# Side-chain changes in a nanobody designed against a DUF47 family protein

The target was a DUF47 family protein, or possibly one domain of it, from a Nitrososphaeria archaeon. The site was a helical surface where hydrophobic residues lay among charged ones. All structures and outcomes were computed rather than measured, each effect being inferred by comparing predicted interfaces.

Target sequence: MDRSPGDEGFVEAVIDFLVGVWFLLSEMANLLRRFSMSMEGDLRLHAALASNRLSLLAKNLEDGLSYLGADFLKILSFESLKKEYGTYMAEILEKMAEFLSAFSGRLKAPEAIDVGEEIREFEDAITIAINAFSRIREMVSEYRDDKRAALLTFLLNDLVSDLRLIGVRLQQAKYQLGIP

Starting nanobody: QVQLQESGGGLVQAGGSLTLSCAVSGLTFSDYAMGWFRQAPGKEREFVAAISSGDGSTYYTDSVKGRFTISRDNAKNTVFLQMNSLKPEDTAVYYCAATIFSRIVFGGFPKLIDYWGQGTQVTVSS

Here is the predicted structure of the unmutated complex.
């Protein structure tokens, strides 16, 4: 049961969901930075830039969540709390963690990495994330009686916009690296 | 090949103390956050304590705060769990775990844990 007019529980769940998103994006940026150090030339540059863009996105999200008074320590118990997010938000966090885990696993054998396929995996993940965050933005925008809902809508808009830009930069990297 | 080997488990009376150790090989230990989980019979594995790879920051589940202390010795590639004021409900198999990610994954996103130990039994009698 994940709806109710005026239910502050849903707005709180969106805030907590975004703390999870912030953490997973931060870990992705750190992992990508580590990966870039094992590379050279244009590929190293593009990987480092992608990491920096993810870091900036995560920092902007952190600043917005801090302004909203989010409890960042809740991520320490997310596994036990994920049923409180509602089924859809819990599924999105699960997919993000699975993507990160799979990417981390592939980086353990860097000599077998197919850069083109990795870029396509990121592009697909970005598309899924944009769609998910847009839907959550629409849902939270319906809570007009909660002042935090307007700020959350702006945060989700910024997140979607930043992810679109990262997607454009990945297309540019594919072109510059000669990847179809 | 990565190996995490727990030791130090056993039978102890309520109110007693026990120190668990986990020897780690096959990885650059100082790069990994380390943690402990436990699993009582018929229950899911639950987070107990974690310690970061960097500044040694720690985190504990509420039921063990003030009683358990996690620590690490990077020179010996070993993580420790000092368990004081033990209670019968602390009875479980205790597992060592390692992740390249933040210690926060131990409580938040355990799917991001890279390696698990075999477990060591701790039994607390009344």
């Amino acid at each position: 049961m994940d709806r109710s007019p005026g239910d502050e529980g849903f707005v709180e769940a969106v805030i907590d969901f975004l703390v999870g998103v912030w953490f997973l994006l931060s870990e992705m940026a750190n992992l990508l930075r580590r990966f870039s150090m094992s590379m050279e030339g244009d590929l190293r540059l593009h990987a480092a830039l992608a990491s920096n863009r993810l870091s900036l996105l995560a920092k902007n999200l952190e600043d917005g969540l801090s302004y909203l008074g989010a409890d960042f320590l809740k991520i320490l118990s997310f596994e036990s709390l994920k049923k409180e997010y509602g089924t859809y938000m819990a599924e999105i966090l699960e997919k993000m963690a699975e993507f990160l885990s799979a990417f981390s696993g592939r980086l353990k054998a860097p000599e077998a990495i197919d850069v083109g396929e990795e870029i396509r995996e990121f592009e697909d993940a970005i598309t899924i994330a944009i769609n998910a965050f847009s839907r959550i933005r629409e849902m939270v925008s319906e809570y007009r009686d909660d002042k935090r809902a307007a700020l959350l809508t702006f945060l989700l808009n910024d997140l979607v916009s930043d992810l679109r830009l990262i997607g454009v930069r990945l297309q540019q990297a594919k072109y510059q690296l000669g990847i179809p | 090949q990565v190996q995490l080997q727990e030791s130090g488990g056993g039978l102890v009376q309520a109110g007693g103390s026990l120190t668990l150790s986990c020897a780690v090989s096959g990885l650059t230990f100082s790069d990994y956050a380390m943690g402990w989980f436990r699993q009582a019979p018929g229950k899911e594995r639950e987070f107990v304590a974690a310690i970061s790879s960097g500044d040694g920051s720690t985190y504990y589940t509420d039921s063990v705060k003030g009683r358990f202390t996690i620590s690490r010795d990077n020179a010996k590639n070993t993580v420790f769990l000092q368990m004081n004021s033990l209670k019968p409900e602390d009875t479980a198999v205790y597992y060592c775990a390692a992740t390249i990610f933040s210690r926060i994954v131990f409580g938040g996103f355990p799917k991001l844990i890279d390696y698990w130990g075999q477990g060591t039994q701790v039994t607390v009698s009344s």

Residues were numbered sequentially along each chain, without an antibody scheme. The binder engaged mainly through its CDR3 loop, which covered the target's Phe23, Leu31, Leu76, Phe78 and Leu100 and formed salt bridges with its Glu94 and Lys108. Each trial modified, and was compared with, the working design: the best so far, initially the starting nanobody.

## Trial 1

Two CDR3 residues were changed, phenylalanine 101 to tyrosine and glycine 107 to alanine. Phe101 had rested against the target's Glu27, Leu31, Leu100 and Ser104, while Gly107 hydrogen-bonded, backbone to backbone, with target Glu79. Predicted binding was severely impaired, and the pair was discarded. No reliable pose emerged, and the two effects could not be separated.

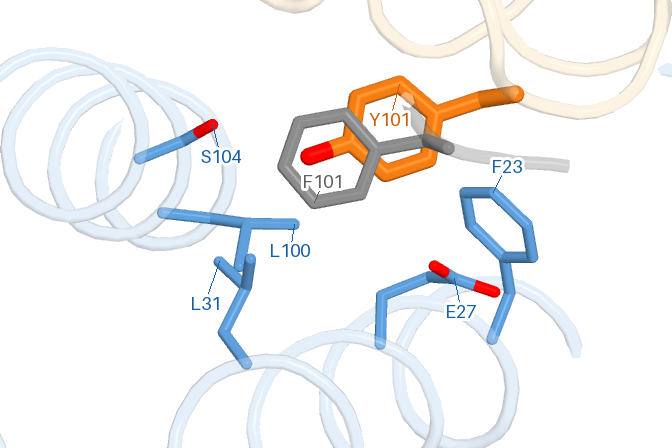
Phenylalanine 101 to tyrosine near target Phe23, Glu27, Leu31, Leu100 and Ser104, with the old side chain gray, the new one orange and target residues blue. The close-ups each come from a single predicted structure, whose polar contacts are dashed; the text counts only contacts that most of the models share.

## Trial 2

In CDR3, glycine 108 was changed to histidine. Its backbone had also bonded to that of target Glu79. Affinity was estimated to be close to that of the working design, which was retained. The histidine lay against target Leu76, Ser77 and Phe78 and hydrogen-bonded to the Leu76 backbone. Losses may have offset these gains: the Glu79 bond disappeared, binder Ile104 left target Ile75, and binder Pro110 left Glu79.

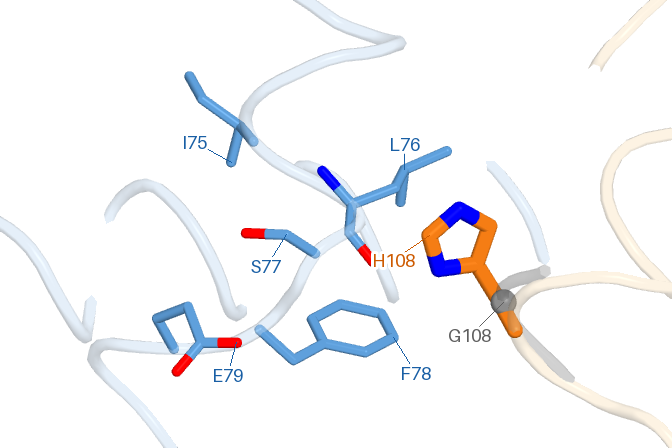
Glycine 108 to histidine beside target residues Ile75 to Glu79.

## Trial 3

The change of phenylalanine 109 to valine replaced a CDR3 ring that touched target Phe23, Leu24 and Phe78. Predicted affinity turned out essentially unchanged, and the phenylalanine stayed. Valine found no stable partner and the binder shifted, loosening its hold on target Phe23 and Ile75. New contacts perhaps compensated: binder Ser102 hydrogen-bonded to target Glu27, binder Phe106 met target Leu76, and binder Lys111 reached target Glu98.

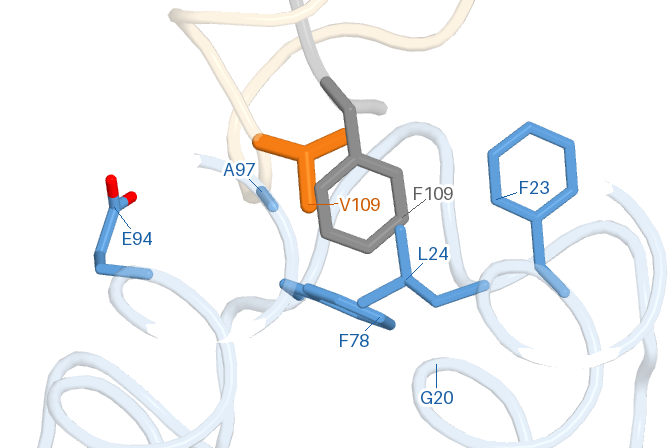
Phenylalanine 109 to valine, with target Phe23, Leu24, Phe78 and Ala97.

## Trial 4

This trial combined phenylalanine 101 to tyrosine, at the target's Leu31 and Leu100 patch, with lysine 111 to tyrosine. The CDR3 lysine had formed the salt bridge with target Glu94. In the model, the pair appeared to impair binding, and it was dropped. The binder's placement was uncertain. Tyrosine could not supply the lysine's charge, but the cost of that loss was not isolated.

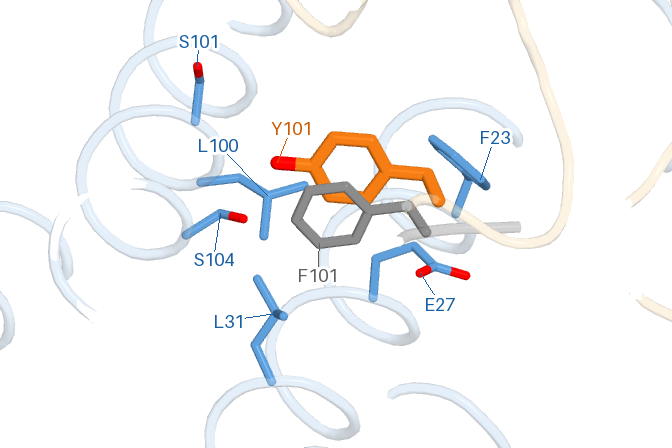
Phenylalanine 101 to tyrosine among target Glu27, Leu31, Leu100 and Ser104.

## Trial 5

Late in CDR3, aspartate 114 was changed to serine. The aspartate had paired with target Lys108. Interaction with the target was predicted to be largely unaffected, and the working design stood. Serine made no lasting contact. Binder Lys111 gained target Glu98, while binder Ser102 left target Phe23 and binder Gly108 and Pro110 left target Glu79. The salt bridge apparently contributed little, as is common when water competes for the charges.

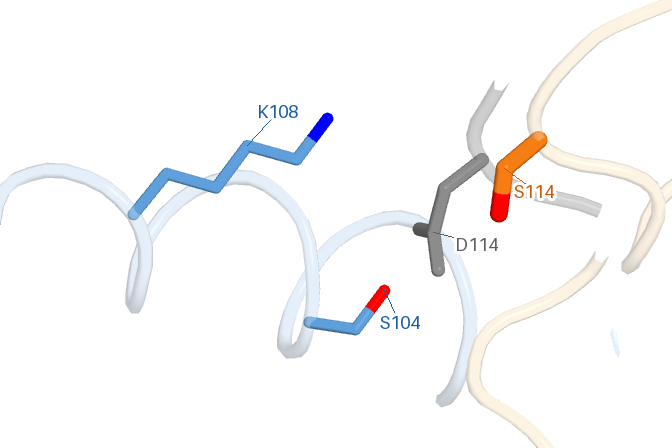
Aspartate 114 to serine near target Ser104 and Lys108.

## Trial 6

At the backbone pairing with target Glu79, glycine 107 was changed to arginine. The effect was to reduce predicted binding, so glycine remained. The model gave no dependable pose, but a long, charged side chain may have been hard to accommodate where the two backbones approached closely.

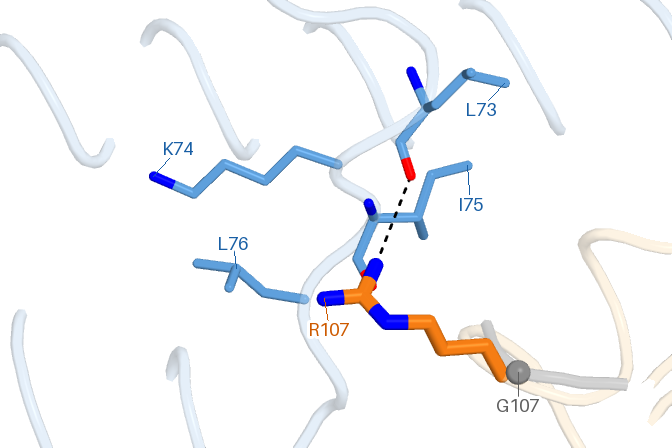
Glycine 107 to arginine beside target Leu73, Lys74, Ile75 and Leu76.

## Trial 7

The change of phenylalanine 101 to tyrosine was tested alone, on the ring contacting target Glu27, Leu31, Leu100 and Ser104. Computed binding was impaired, and the variant was rejected. Although no trustworthy pose was obtained, the only chemical difference was a hydroxyl at the ring's tip. It may have faced the target's leucines, shedding water without finding a hydrogen-bond partner.

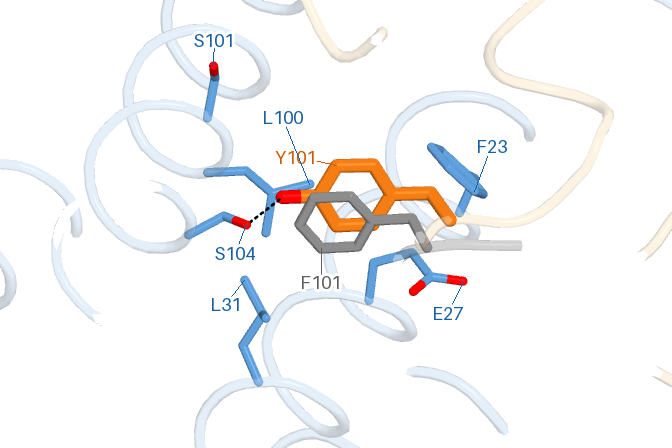
Phenylalanine 101 to tyrosine, with target Phe23, Leu31, Leu100 and Ser101.

## Trial 8

The change of phenylalanine 101 to alanine removed the same ring from the same patch. Estimated affinity was lower than that of the working design, which was kept. The binder could not be placed with confidence. A methyl group presumably covered too little of target Leu31 and Leu100 to replace the ring.

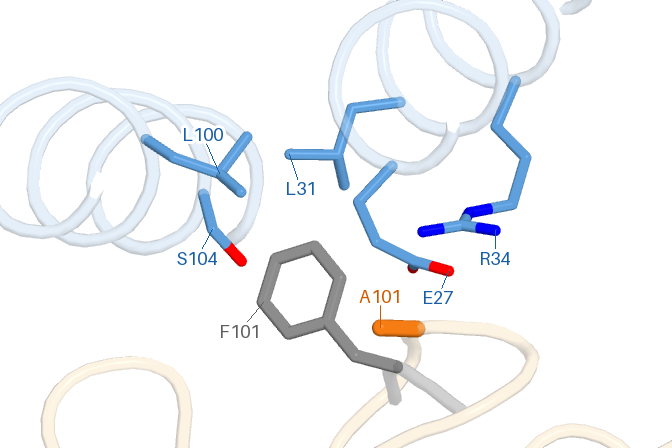
Phenylalanine 101 to alanine near target Glu27, Leu31, Arg34 and Leu100.

## Trial 9

Next, phenylalanine 109 was changed to isoleucine, again replacing the ring against target Phe23, Leu24 and Phe78. Predicted affinity came out about the same, and the change was not adopted. Isoleucine retained only Phe78, and the binder moved, with its Ser102 and Ile104 leaving Phe23. Binder Tyr59 exchanged target Leu76 for Leu73, framework Phe47 met target Ile75, and Ser102 hydrogen-bonded to target Glu27. As with valine, repositioning seemed to make up for a smaller side chain.

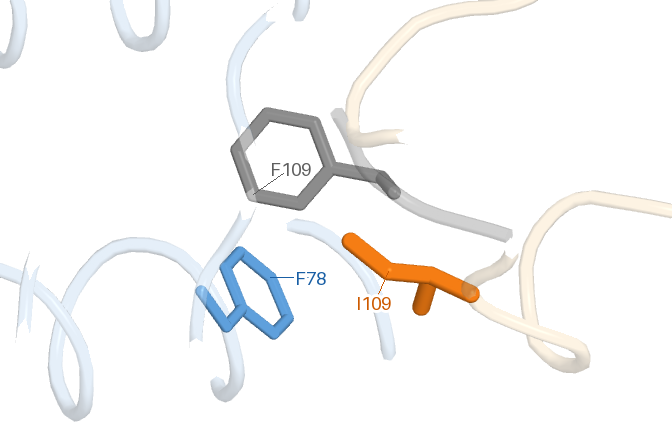
Phenylalanine 109 to isoleucine beside target Phe78, with the old binder superimposed on the new pose.

## Trial 10

Here glycine 108 to lysine accompanied lysine 111 to phenylalanine. The original residues had made the backbone bond to target Glu79 and the salt bridge to target Glu94, respectively. Together the changes appeared to impair modelled binding greatly, and neither was kept. No credible pose resulted. Histidine had been tolerated at binder position 108, so bulk alone seemed an unlikely cause; the added charge there or the lost salt bridge could have contributed.

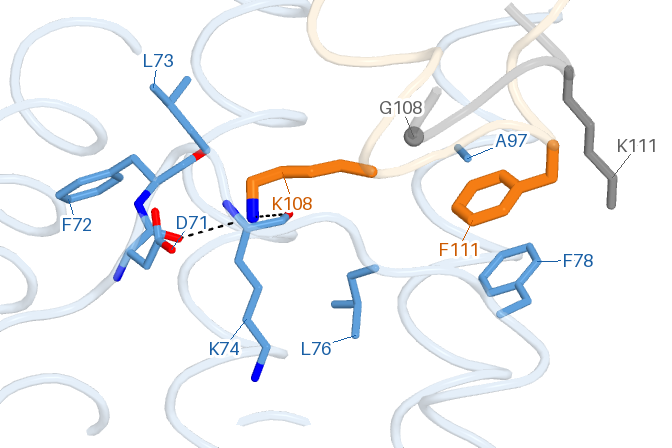
Glycine 108 to lysine and lysine 111 to phenylalanine, with target Lys74, Leu76, Phe78 and Ala97.

## Trial 11

This CDR3 variant joined glycine 107 to tyrosine with tyrosine 115 to phenylalanine. Gly107 had bonded to the backbone of target Glu79, whereas Tyr115 only grazed target Lys108. Interaction was predicted to be disfavoured, and the working design was retained. The pose was unresolved. Crowding at binder position 107 would fit the arginine result, although the lost hydroxyl at 115 could not be excluded.

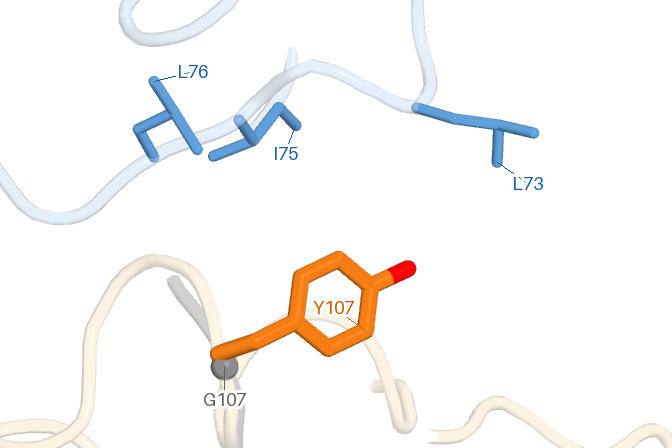
Glycine 107 to tyrosine near target Leu73, Ile75 and Leu76.

## Trial 12

In CDR3, leucine 112 was changed to methionine. The leucine had lain against target Leu100 and Ser101. The change boosted predicted binding, and this variant became the working design. Methionine kept Leu100, gave up Ser101 and reached target Leu24 and Ala97, while binder Phe109 also gained Ala97. The longer, unbranched side chain probably fitted this hydrophobic surface more closely.

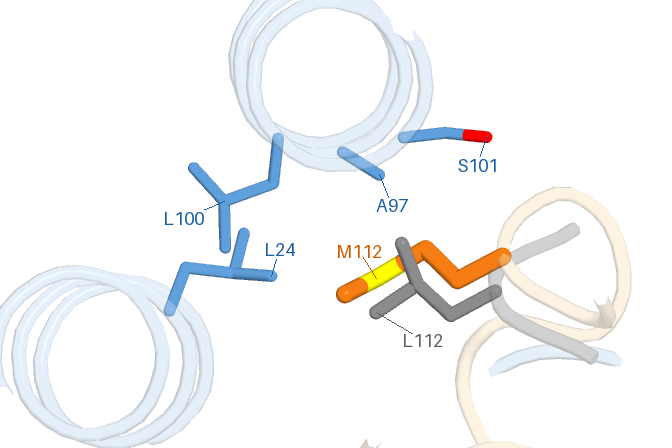
Leucine 112 to methionine among target Leu24, Ala97, Leu100 and Ser101.

## Trial 13

In CDR2, tyrosine 59 was changed to tryptophan, together with phenylalanine 101 to tyrosine in CDR3. Tyr59 had touched target Leu76, and Phe101 still occupied its patch around target Leu31 and Leu100. Predicted binding was heavily impaired, and both changes were discarded. No pose could be trusted. Tyr101 had already been unfavourable alone, leaving the tryptophan's share uncertain.

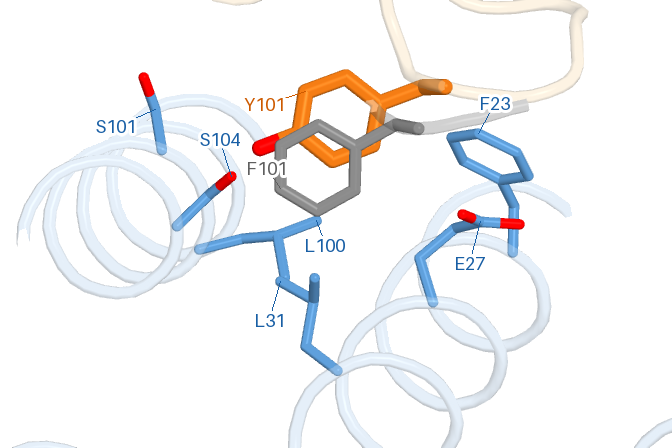
Phenylalanine 101 to tyrosine beside target Glu27, Leu31, Leu100 and Ser104.

## Trial 14

Adjacent residues were changed, glycine 107 to serine and glycine 108 to alanine. In the working design, both bonded to the backbone of target Glu79, and Gly107 also to that of target Phe78. Affinity was estimated to be higher, and both changes were carried forward. Ser107 only brushed target Leu76, and Ala108 only brushed target Ile75 and Phe78, so the contacts did not explain the gain. Small side chains may have stiffened the loop without crowding it, but neither change could be credited alone.

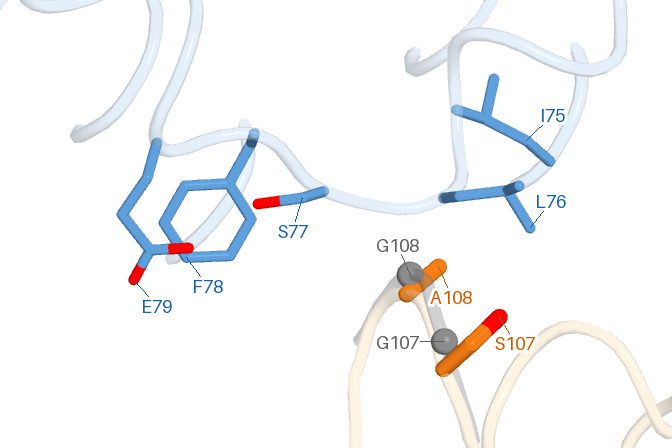
Glycine 107 to serine and glycine 108 to alanine beside target residues Ile75 to Glu79.

## Trial 15

The change of phenylalanine 101 to tryptophan enlarged the ring lying against target Glu27, Leu31, Leu100 and Ser104. Predicted affinity turned out higher, and the tryptophan joined the working design. It preserved those contacts, added target Met28 and hydrogen-bonded to Ser104. Binder Ile100 also gained target Leu31, while binder Ser102 and Ala108 formed hydrogen bonds to target Glu27 and Glu79, respectively. The indole probably covered more hydrophobic surface and, unlike tyrosine, placed its polar group near a partner.

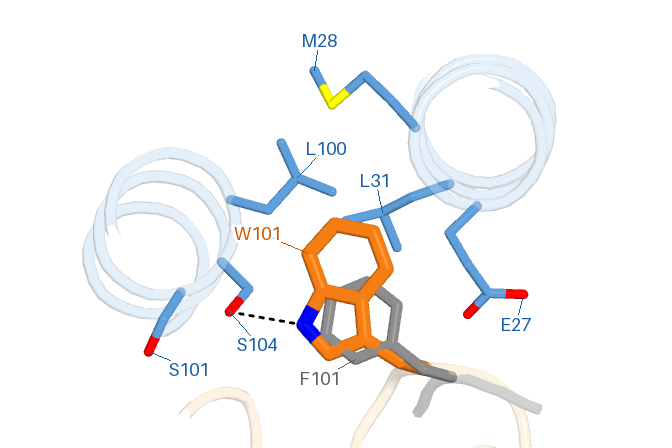
Phenylalanine 101 to tryptophan among target Glu27, Met28, Leu31, Leu100 and Ser104.

## Trial 16

The change of tryptophan 101 to arginine was paired with lysine 111 to threonine. Trp101 had covered the patch around target Met28, Leu31 and Leu100 and bonded to target Ser104; Lys111 had bridged to target Glu94 and bonded through its backbone to target Ser101. The pair appeared to weaken modelled binding sharply and was rejected. No reliable pose remained. Introducing a charge among hydrophobic residues and removing a salt bridge were both plausible causes.

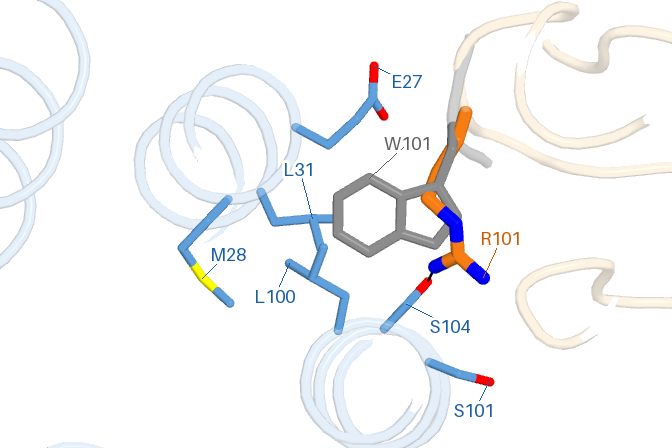
Tryptophan 101 to arginine near target Glu27, Met28, Leu31 and Leu100.

## The final design and the target's preferences

The best design, from trial 15, carried Trp101, Ser107, Ala108 and Met112. It was predicted to bind far better than the starting nanobody, and its interface was modelled with confidence.

Final nanobody: QVQLQESGGGLVQAGGSLTLSCAVSGLTFSDYAMGWFRQAPGKEREFVAAISSGDGSTYYTDSVKGRFTISRDNAKNTVFLQMNSLKPEDTAVYYCAATIWSRIVFSAFPKMIDYWGQGTQVTVSS

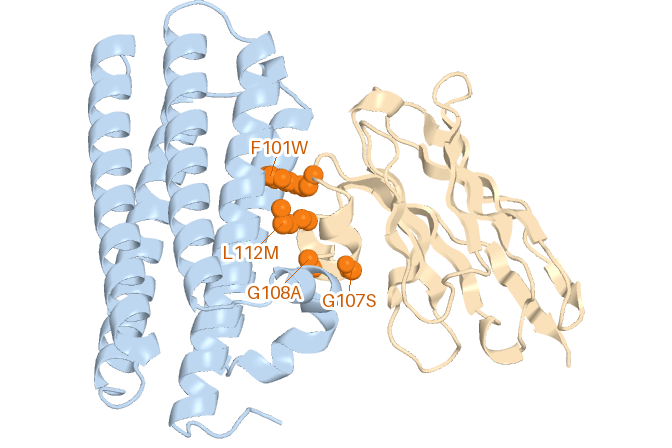
The final complex, with the target pale blue, the binder pale orange and side chains differing from the start as orange spheres.

The predictions favoured hydrophobic coverage by CDR3: tryptophan at binder position 101, against target Met28, Leu31 and Leu100 and bonded to Ser104, and methionine at 112, against target Leu24, Ala97 and Leu100. Binder Ile104, Val105 and Phe109 covered target Phe23, although smaller hydrophobic residues were tolerated at 109 with a shifted pose.

At binder positions 107 and 108, the predictions favoured the small pair of serine and alanine, both bonded to the backbone of target Glu79 in the final model. Binder Asp114 seemed dispensable. Keeping binder Lys111 opposite target Glu94 appeared prudent, since every variant lacking it fared worse, though always alongside another change. The predictions argued against tyrosine or alanine at 101 and arginine at 107 and, less certainly, against arginine at 101 and tyrosine at 107.